Side-chain replacements in a minibinder against a nucleotidyltransferase domain

The target was a nucleotidyltransferase domain protein from Candidatus Methanollivieraceae, possibly a single domain of it: MLKISLSSLKEKLNDYPFVDQLMDVIEKIKKYDPVAIVLFGSLAAGDFLNDSDADIVVIFGDERVDFLETISELKKLDDTGYIDFFPYGWKQFSDMLRDFNLLTLDAFARGYTIHIGDETIWKRILNVGSGVMRDVEPIENGWKVKVVENP

The starting design was a 91-residue helical minibinder: MDEKLIKFYAKILKKYIDENESDEELIVLLFKKAGISKEDAVKTYKKYKKKFSSKNELVMYFAEKLPSKTIKKLAKKVDPKAKVLEFELDQ

Co-folded model of the target and the binder:
């Protein structure tokens, strides 16, 4: 997974109409002291449209968070309506990678890490994800779990 | 994504779920598309199912709260023409 500074992110997304608002929201999220913030989806791939959503994973130091309640909280930081939040606890995100959840695989494999607040927990997540990546292959519309070799 | 458009996709999702009447199918959609773990999809569904008096209210609640990327993907799986309807709603 690639790491990107906020200045490099702003340059990468120069043509995105809501880049300044996105940057402001990212700074506000840092006040919650997250383990990491990951940008994925069309903005990360560079194939966005003017009305594309910004897809952001926010990983917290708690082992688990309530997905819908945390989304509702984070949405209060966003006046644009174009930011999609995917909040997880650190263990929750790790478990989803182990379960081959397609969204977390996409974020891990193709996302940009735009903030790391806890290097120790983040390294644990990276170790889990690296192991999981050995067991999957990308396909056109997702991921395929590698079949165990038949004797 | 516009609130009106989210409600439109939620109606499509609700219709599909009502016609199939499968709680298990909704749980699978939450796991695969909403980015919730399999176990947490079940837990979240059960938690919020008790909160609402009908399946329709439950589905509308999820549609309002889920990321718009997720709702668009769910709607397109149910009705591949959903992208065309989205365009028509915006004009």
């Amino acid at each position: 997974m690639l790491k990107i500074s906020l200045s490099s992110l702003k340059e990468k997304l120069n043509d995105y109409p809501f880049v300044d608002q996105l940057m402001d929201v990212i700074e506000k999220i840092k006040k919650y002291d997250p383990v990491a913030i990951v940008l994925f989806g069309s903005l990360a791939a560079g194939d966005f449209l003017n009305d594309s959503d910004a897809d952001i994973v926010v990983i917290f130091g708690d082992e688990r968070v309530d997905f819908l309640e945390t989304i509702s909280e984070l949405k209060k930081l966003d006046d644009t309506g174009y930011i999609d939040f995917f909040p997880y606890g650190w263990k929750q995100f790790s478990d989803m990678l182990r379960d081959f959840n397609l969204l977390t695989l996409d974020a891990f494999a193709r996302g940009y890490t735009i903030h790391i607040g806890d290097e120790t927990i983040w390294k644990r997540i990276l170790n889990v994800g690296s192991g999981v990546m050995r067991d999957v292959e990308p396909i056109e519309n997702g991921w395929k779990v590698k079949v165990v070799e038949n004797p | 994504m516009d609130e009106k458009l989210i409600k439109f996709y939620a109606k499509i999702l609700k219709k599909y779920i009502d016609e199939n009447e499968s709680d298990e199918e909704l749980i699978v959609l939450l796991f695969k598309k909403a980015g919730i773990s399999k176990e947490d999809a079940v837990k979240t569904y059960k938690k919020y199912k008790k909160k609402f008096s009908s399946k329709n209210e439950l589905v509308m609640y999820f549609a309002e709260k889920l990321p718009s990327k997720t709702i668009k993907k769910l709607a397109k799986k149910v009705d591949p023409k959903a992208k065309v309807l989205e365009f028509e709603l915006d004009q």

The target site included a helical stretch bearing Phe67, Leu68, Glu69 and Ile71, strand residues Asp55, Asp84, Phe86 and Tyr88, and loop residues Asp53, Asp66 and Gly81. It thus combined nonpolar side chains with several acidic ones. All structures and binding effects described here were computed rather than measured. Each step altered the binder and was compared with the baseline, the best design up to that point.

Step 1. K65F, in the binder's fourth helix, lowered predicted affinity. Neither the starting design nor this variant could be placed reliably on the target, so no contacts explained the cost of exchanging a flexible, charged lysine for an aromatic ring. The starting design remained the baseline.

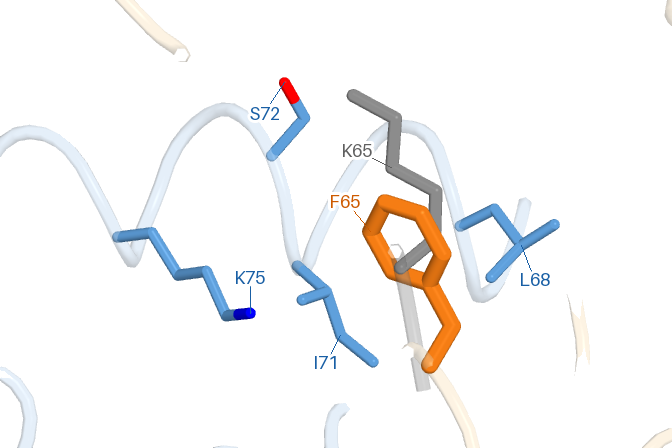
K65F near target Leu68, Ile71, Ser72 and Lys75, with the old side chain gray, the new one orange and target residues blue. Here and below, any dashes link polar atoms that lie close in one sampled model; some don't hold up in repeat predictions, and the text doesn't count them.

Step 2. With D40E, in the third helix, predicted binding was greatly improved. The binder, previously without a dependable pose, now had one, in which Glu40 formed a salt bridge with target Arg64 and a hydrogen bond to the backbone of target Phe67. Glutamate has the same charge as aspartate but an extra methylene, and that reach probably brought these partners within range. This variant became the baseline.

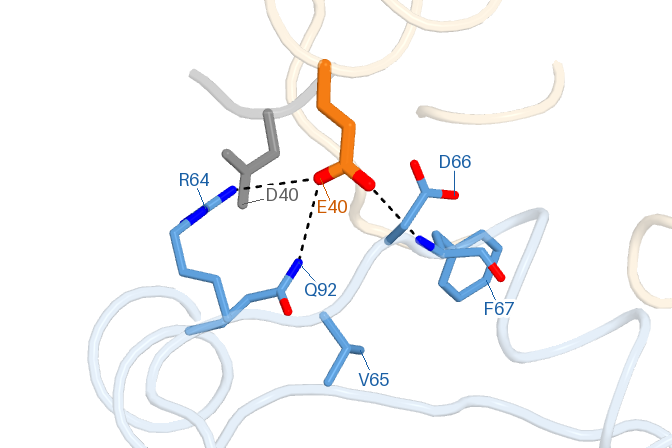
D40E with target Arg64, Asp66 and Phe67.

Step 3. M1Y + S68D was predicted to impair binding severely. At the binder's N-terminus, Met1 had made backbone hydrogen bonds to target Asp53 and Gly81, while Ser68, in the fifth helix, had hydrogen-bonded to target Asp53 and Asp84. The variant had no well-defined pose. Placing a carboxylate between those aspartates plausibly caused repulsion, although the tyrosine may also have contributed. Neither replacement was kept.

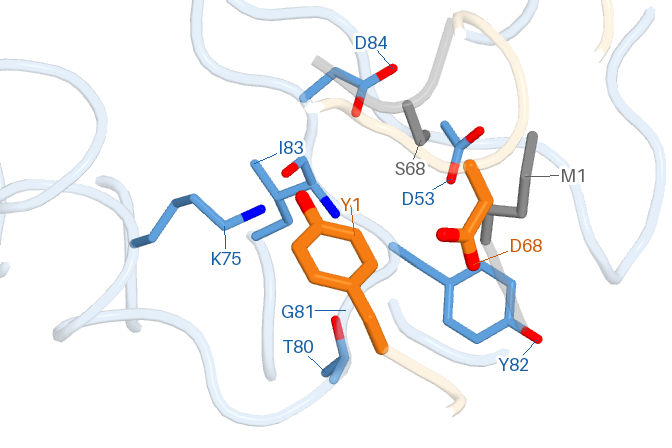
M1Y + S68D laid onto the earlier pose, near target Asp53, Gly81 and Asp84.

Step 4. G35K, in the loop after the second helix, gave much lower predicted affinity. Gly35 had only grazed target Met96 and Asn101, and with lysine the binder's placement became uncertain. Glycine takes up little room and permits backbone angles that other residues resist, and either property may have mattered here. Glycine was retained.

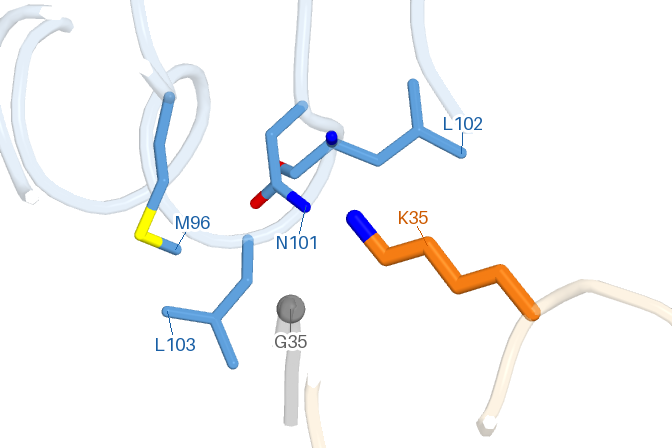
G35K laid onto the earlier pose, beside target Met96 and Asn101.

Step 5. K47E, in the third helix, sharply reduced predicted binding. Lys47 had formed a salt bridge with target Glu69, whereas Glu47 lay close to the similarly charged target Asp66. The charge reversal apparently traded attraction for repulsion along an acidic stretch of the target, and it was discarded.

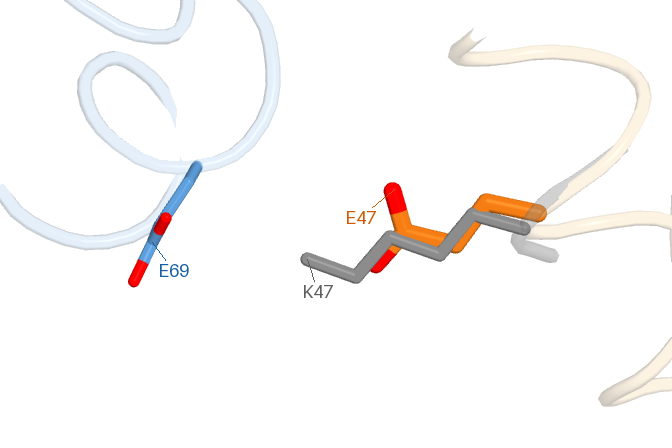
K47E with target Glu69.

Step 6. After A34W, in the second helix, predicted affinity was far lower. Ala34 had rested against target Phe67 and Phe86, with its backbone hydrogen-bonded to target Tyr88. No reliable pose remained with tryptophan. Aromatic neighbors can suit an indole ring, but a space filled by a methyl group probably could not accommodate one. The baseline stood.

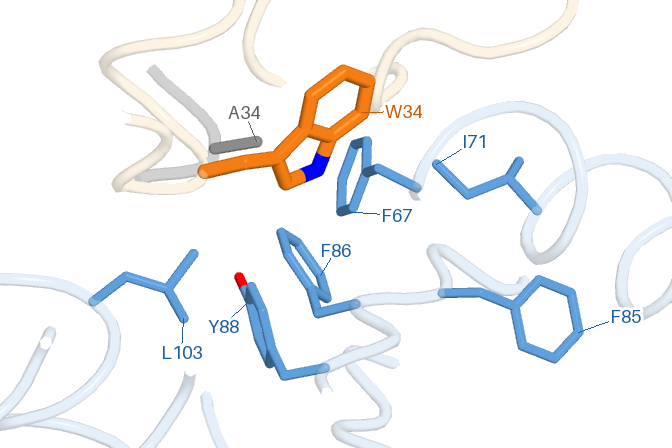
A34W among target Phe67, Phe86 and Tyr88.

Step 7. D2M + G35W was predicted to weaken binding greatly. Both loop residues had made only marginal contact, binder Asp2 with target Tyr82 and binder Gly35 with target Met96 and Asn101, yet the variant could not be positioned with any certainty. The result agreed with a need for glycine at position 35, though the effect of the methionine could not be separated out. Both replacements were dropped.

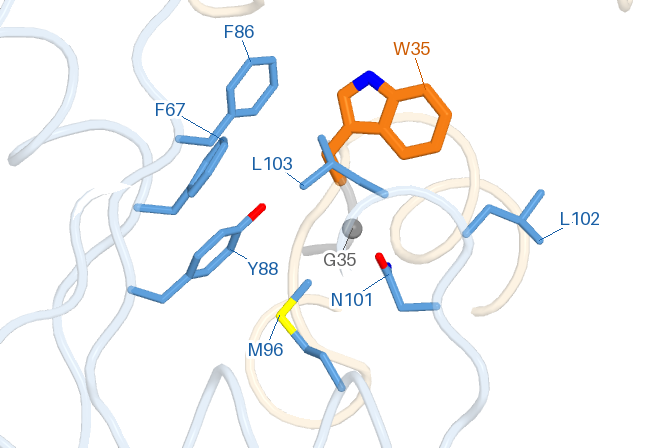
G35W near target Tyr88, Met96, Asn101 and Leu103.

Step 8. F31Q, in the second helix, left predicted binding much reduced. Phe31 had lain against target Phe67, and the glutamine variant lacked a settled pose. A polar amide was probably a poor substitute for a nonpolar ring at this hydrophobic contact, so phenylalanine stayed.

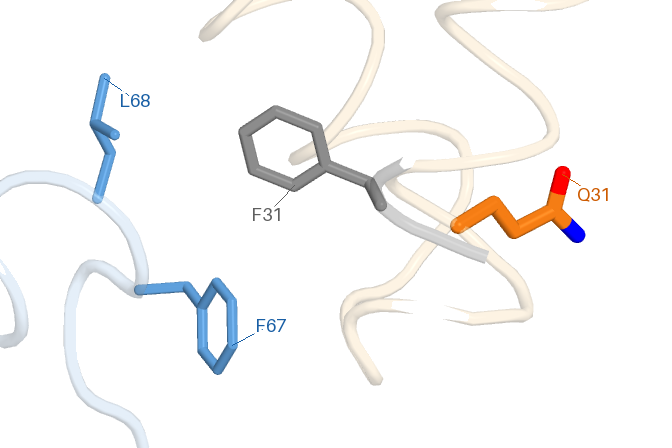
F31Q laid onto the earlier pose, beside target Phe67 and Leu68.

Step 9. For A34F + K69H, predicted affinity fell steeply. Besides the contacts of Ala34 with the target's aromatic residues, the baseline had those of Lys69 in the fifth helix: a salt bridge with target Asp55, a backbone hydrogen bond to target Asp84 and packing against target Phe86. The variant's pose was unresolved. Phenylalanine may have crowded position 34, and histidine, shorter than lysine and mostly neutral, would be ill suited to the salt bridge. Either could account for the loss, and neither was carried forward.

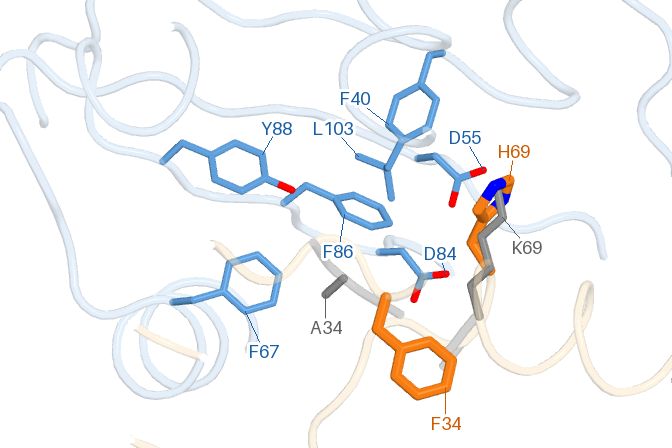
A34F + K69H with target Asp55, Phe67, Asp84 and Phe86.

Step 10. Y48H, in the third helix, was predicted to improve binding. Both tyrosine and the smaller histidine ring packed against target Leu68. Elsewhere, binder Glu40 came close to target Asp66, a pairing of like charges that would normally be unfavorable. The contacts therefore did not explain the gain. The baseline now carried D40E + Y48H.

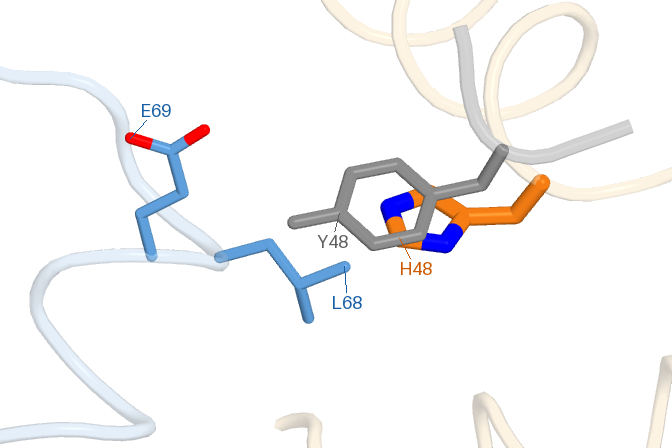
Y48H with target Leu68 and Glu69.

Step 11. K72R, in the fifth helix, reduced predicted binding. Lys72 had no persistent contact with the target, while Arg72 formed a salt bridge with target Asp53. The loss had no evident cause in these contacts, a reminder that an added ion pair need not benefit the whole complex. Lysine was kept.

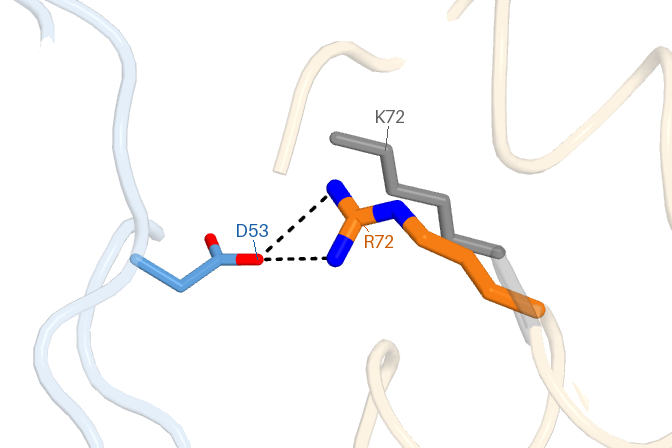
K72R with target Asp53.

Step 12. With Y61F + S68N, predicted affinity was higher. In the fourth helix, Tyr61 had only brushed target Leu68, but Phe61, lacking the hydroxyl, packed against it. Binder Asn68 preserved serine's hydrogen bond to target Asp53 and the backbone hydrogen bond to target Asp84. It gave up the side-chain bond to Asp84, but lay against both aspartates and gained a hydrogen bond to the backbone of target Gly81. A neutral amide can donate hydrogen bonds to this acidic patch without the repulsion expected from aspartate. Both replacements entered the baseline, and their individual contributions remained unknown.

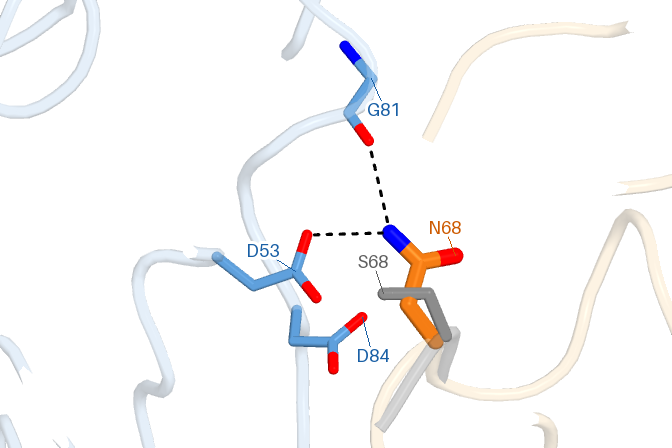
S68N with target Asp53, Gly81 and Asp84.

Step 13. A34N, in the second helix, lowered predicted affinity considerably. Asn34 retained alanine's contact with target Phe67 and its backbone hydrogen bond to target Tyr88, but the surrounding interface shifted. Binder Met1, Ile36 and His48 lost contacts with target Gly81, Tyr88 and Leu68, respectively, while binder Phe31 gained one with target Leu68 and binder Lys65 with target Ser72. Together with the aromatic variants, this suggested little room for anything larger than alanine, which was retained.

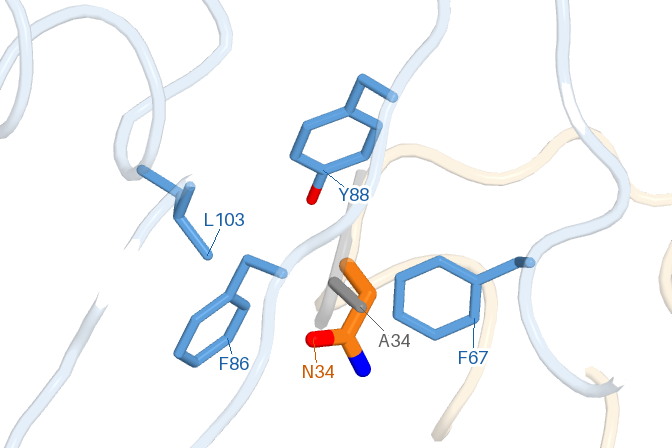
A34N among target Phe67, Phe86 and Tyr88.

Step 14. K65N, in the fourth helix, was predicted to impair binding heavily. Lys65 had packed against target Leu68, whereas Asn65 hydrogen-bonded to target Ser72. Binder Leu5 and Phe31 gained contacts with target Tyr82 and Leu68, but binder Leu66 lost target Phe67 and binder Met1 lost its bond to target Gly81. Since phenylalanine had also fared worse here, lysine's combination of a flexible aliphatic stem and a charged tip may have mattered. The baseline did not change.

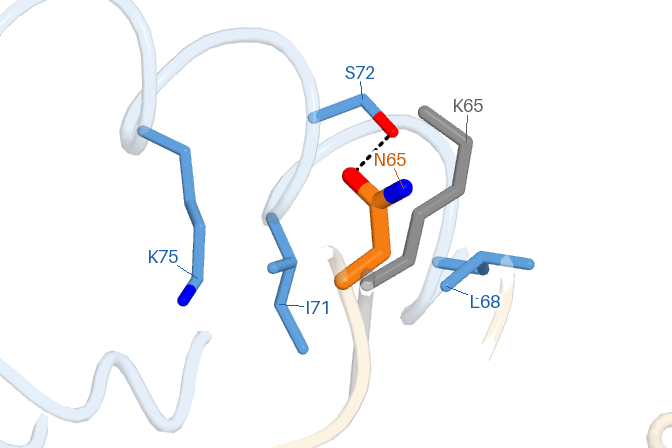
K65N near target Leu68 and Ser72.

Step 15. Following F31Y, in the second helix, predicted binding was greatly reduced. Phe31 had packed against target Phe67, but Tyr31 held no lasting contact with the target. Binder Glu40 and Leu66 also lost their interactions with Phe67, although binder Lys65 gained a hydrogen bond to target Ser72. As with glutamine, a polar group seemed poorly tolerated at this position, and the replacement was rejected.

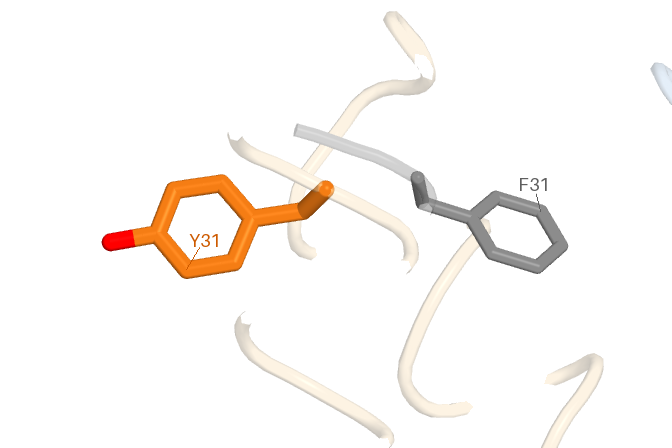
F31Y, with the old binder laid onto the new pose and no target residue close enough to be drawn.

The best design overall carried D40E + Y48H + Y61F + S68N, with a well-defined modelled interface and far higher predicted affinity than the start: MDEKLIKFYAKILKKYIDENESDEELIVLLFKKAGISKEEAVKTYKKHKKKFSSKNELVMFFAEKLPNKTIKKLAKKVDPKAKVLEFELDQ

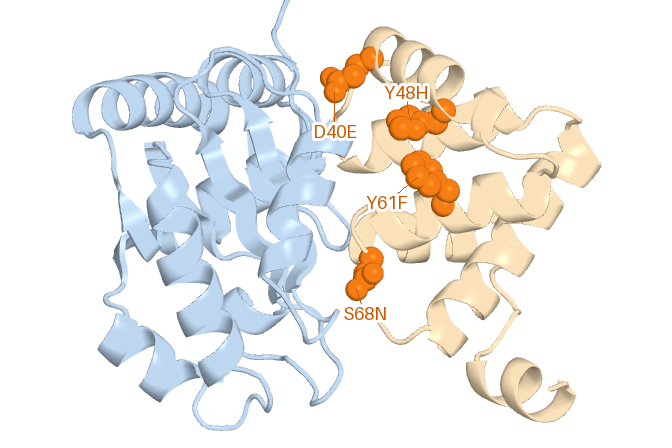
The final complex, with the target pale blue, the binder pale orange and side chains that differ from the start as orange spheres.

The predictions favored a binder that covered the target's exposed nonpolar residues. Binder Phe31, Ala34, Ile36, Leu66 and Pro67 surrounded target Phe67, while binder Thr44, His48, Phe61, Phe62 and Lys65 met target Leu68. Position 31 did best with a nonpolar ring, position 34 with alanine, position 35 with glycine and position 65 with lysine.

Around this core, they favored glutamate at position 40 to reach the backbone of target Phe67, and positive or neutral partners for the target's acids. In the final model, binder Lys47, Lys69 and Lys72 paired with target Glu69, Asp55 and Asp53, respectively, and binder Asn68 donated hydrogen bonds to target Asp53 and Gly81. The predictions argued against bulk at positions 34 and 35, polar groups at 31, arginine at 72, and negative charge at 47 and probably 68.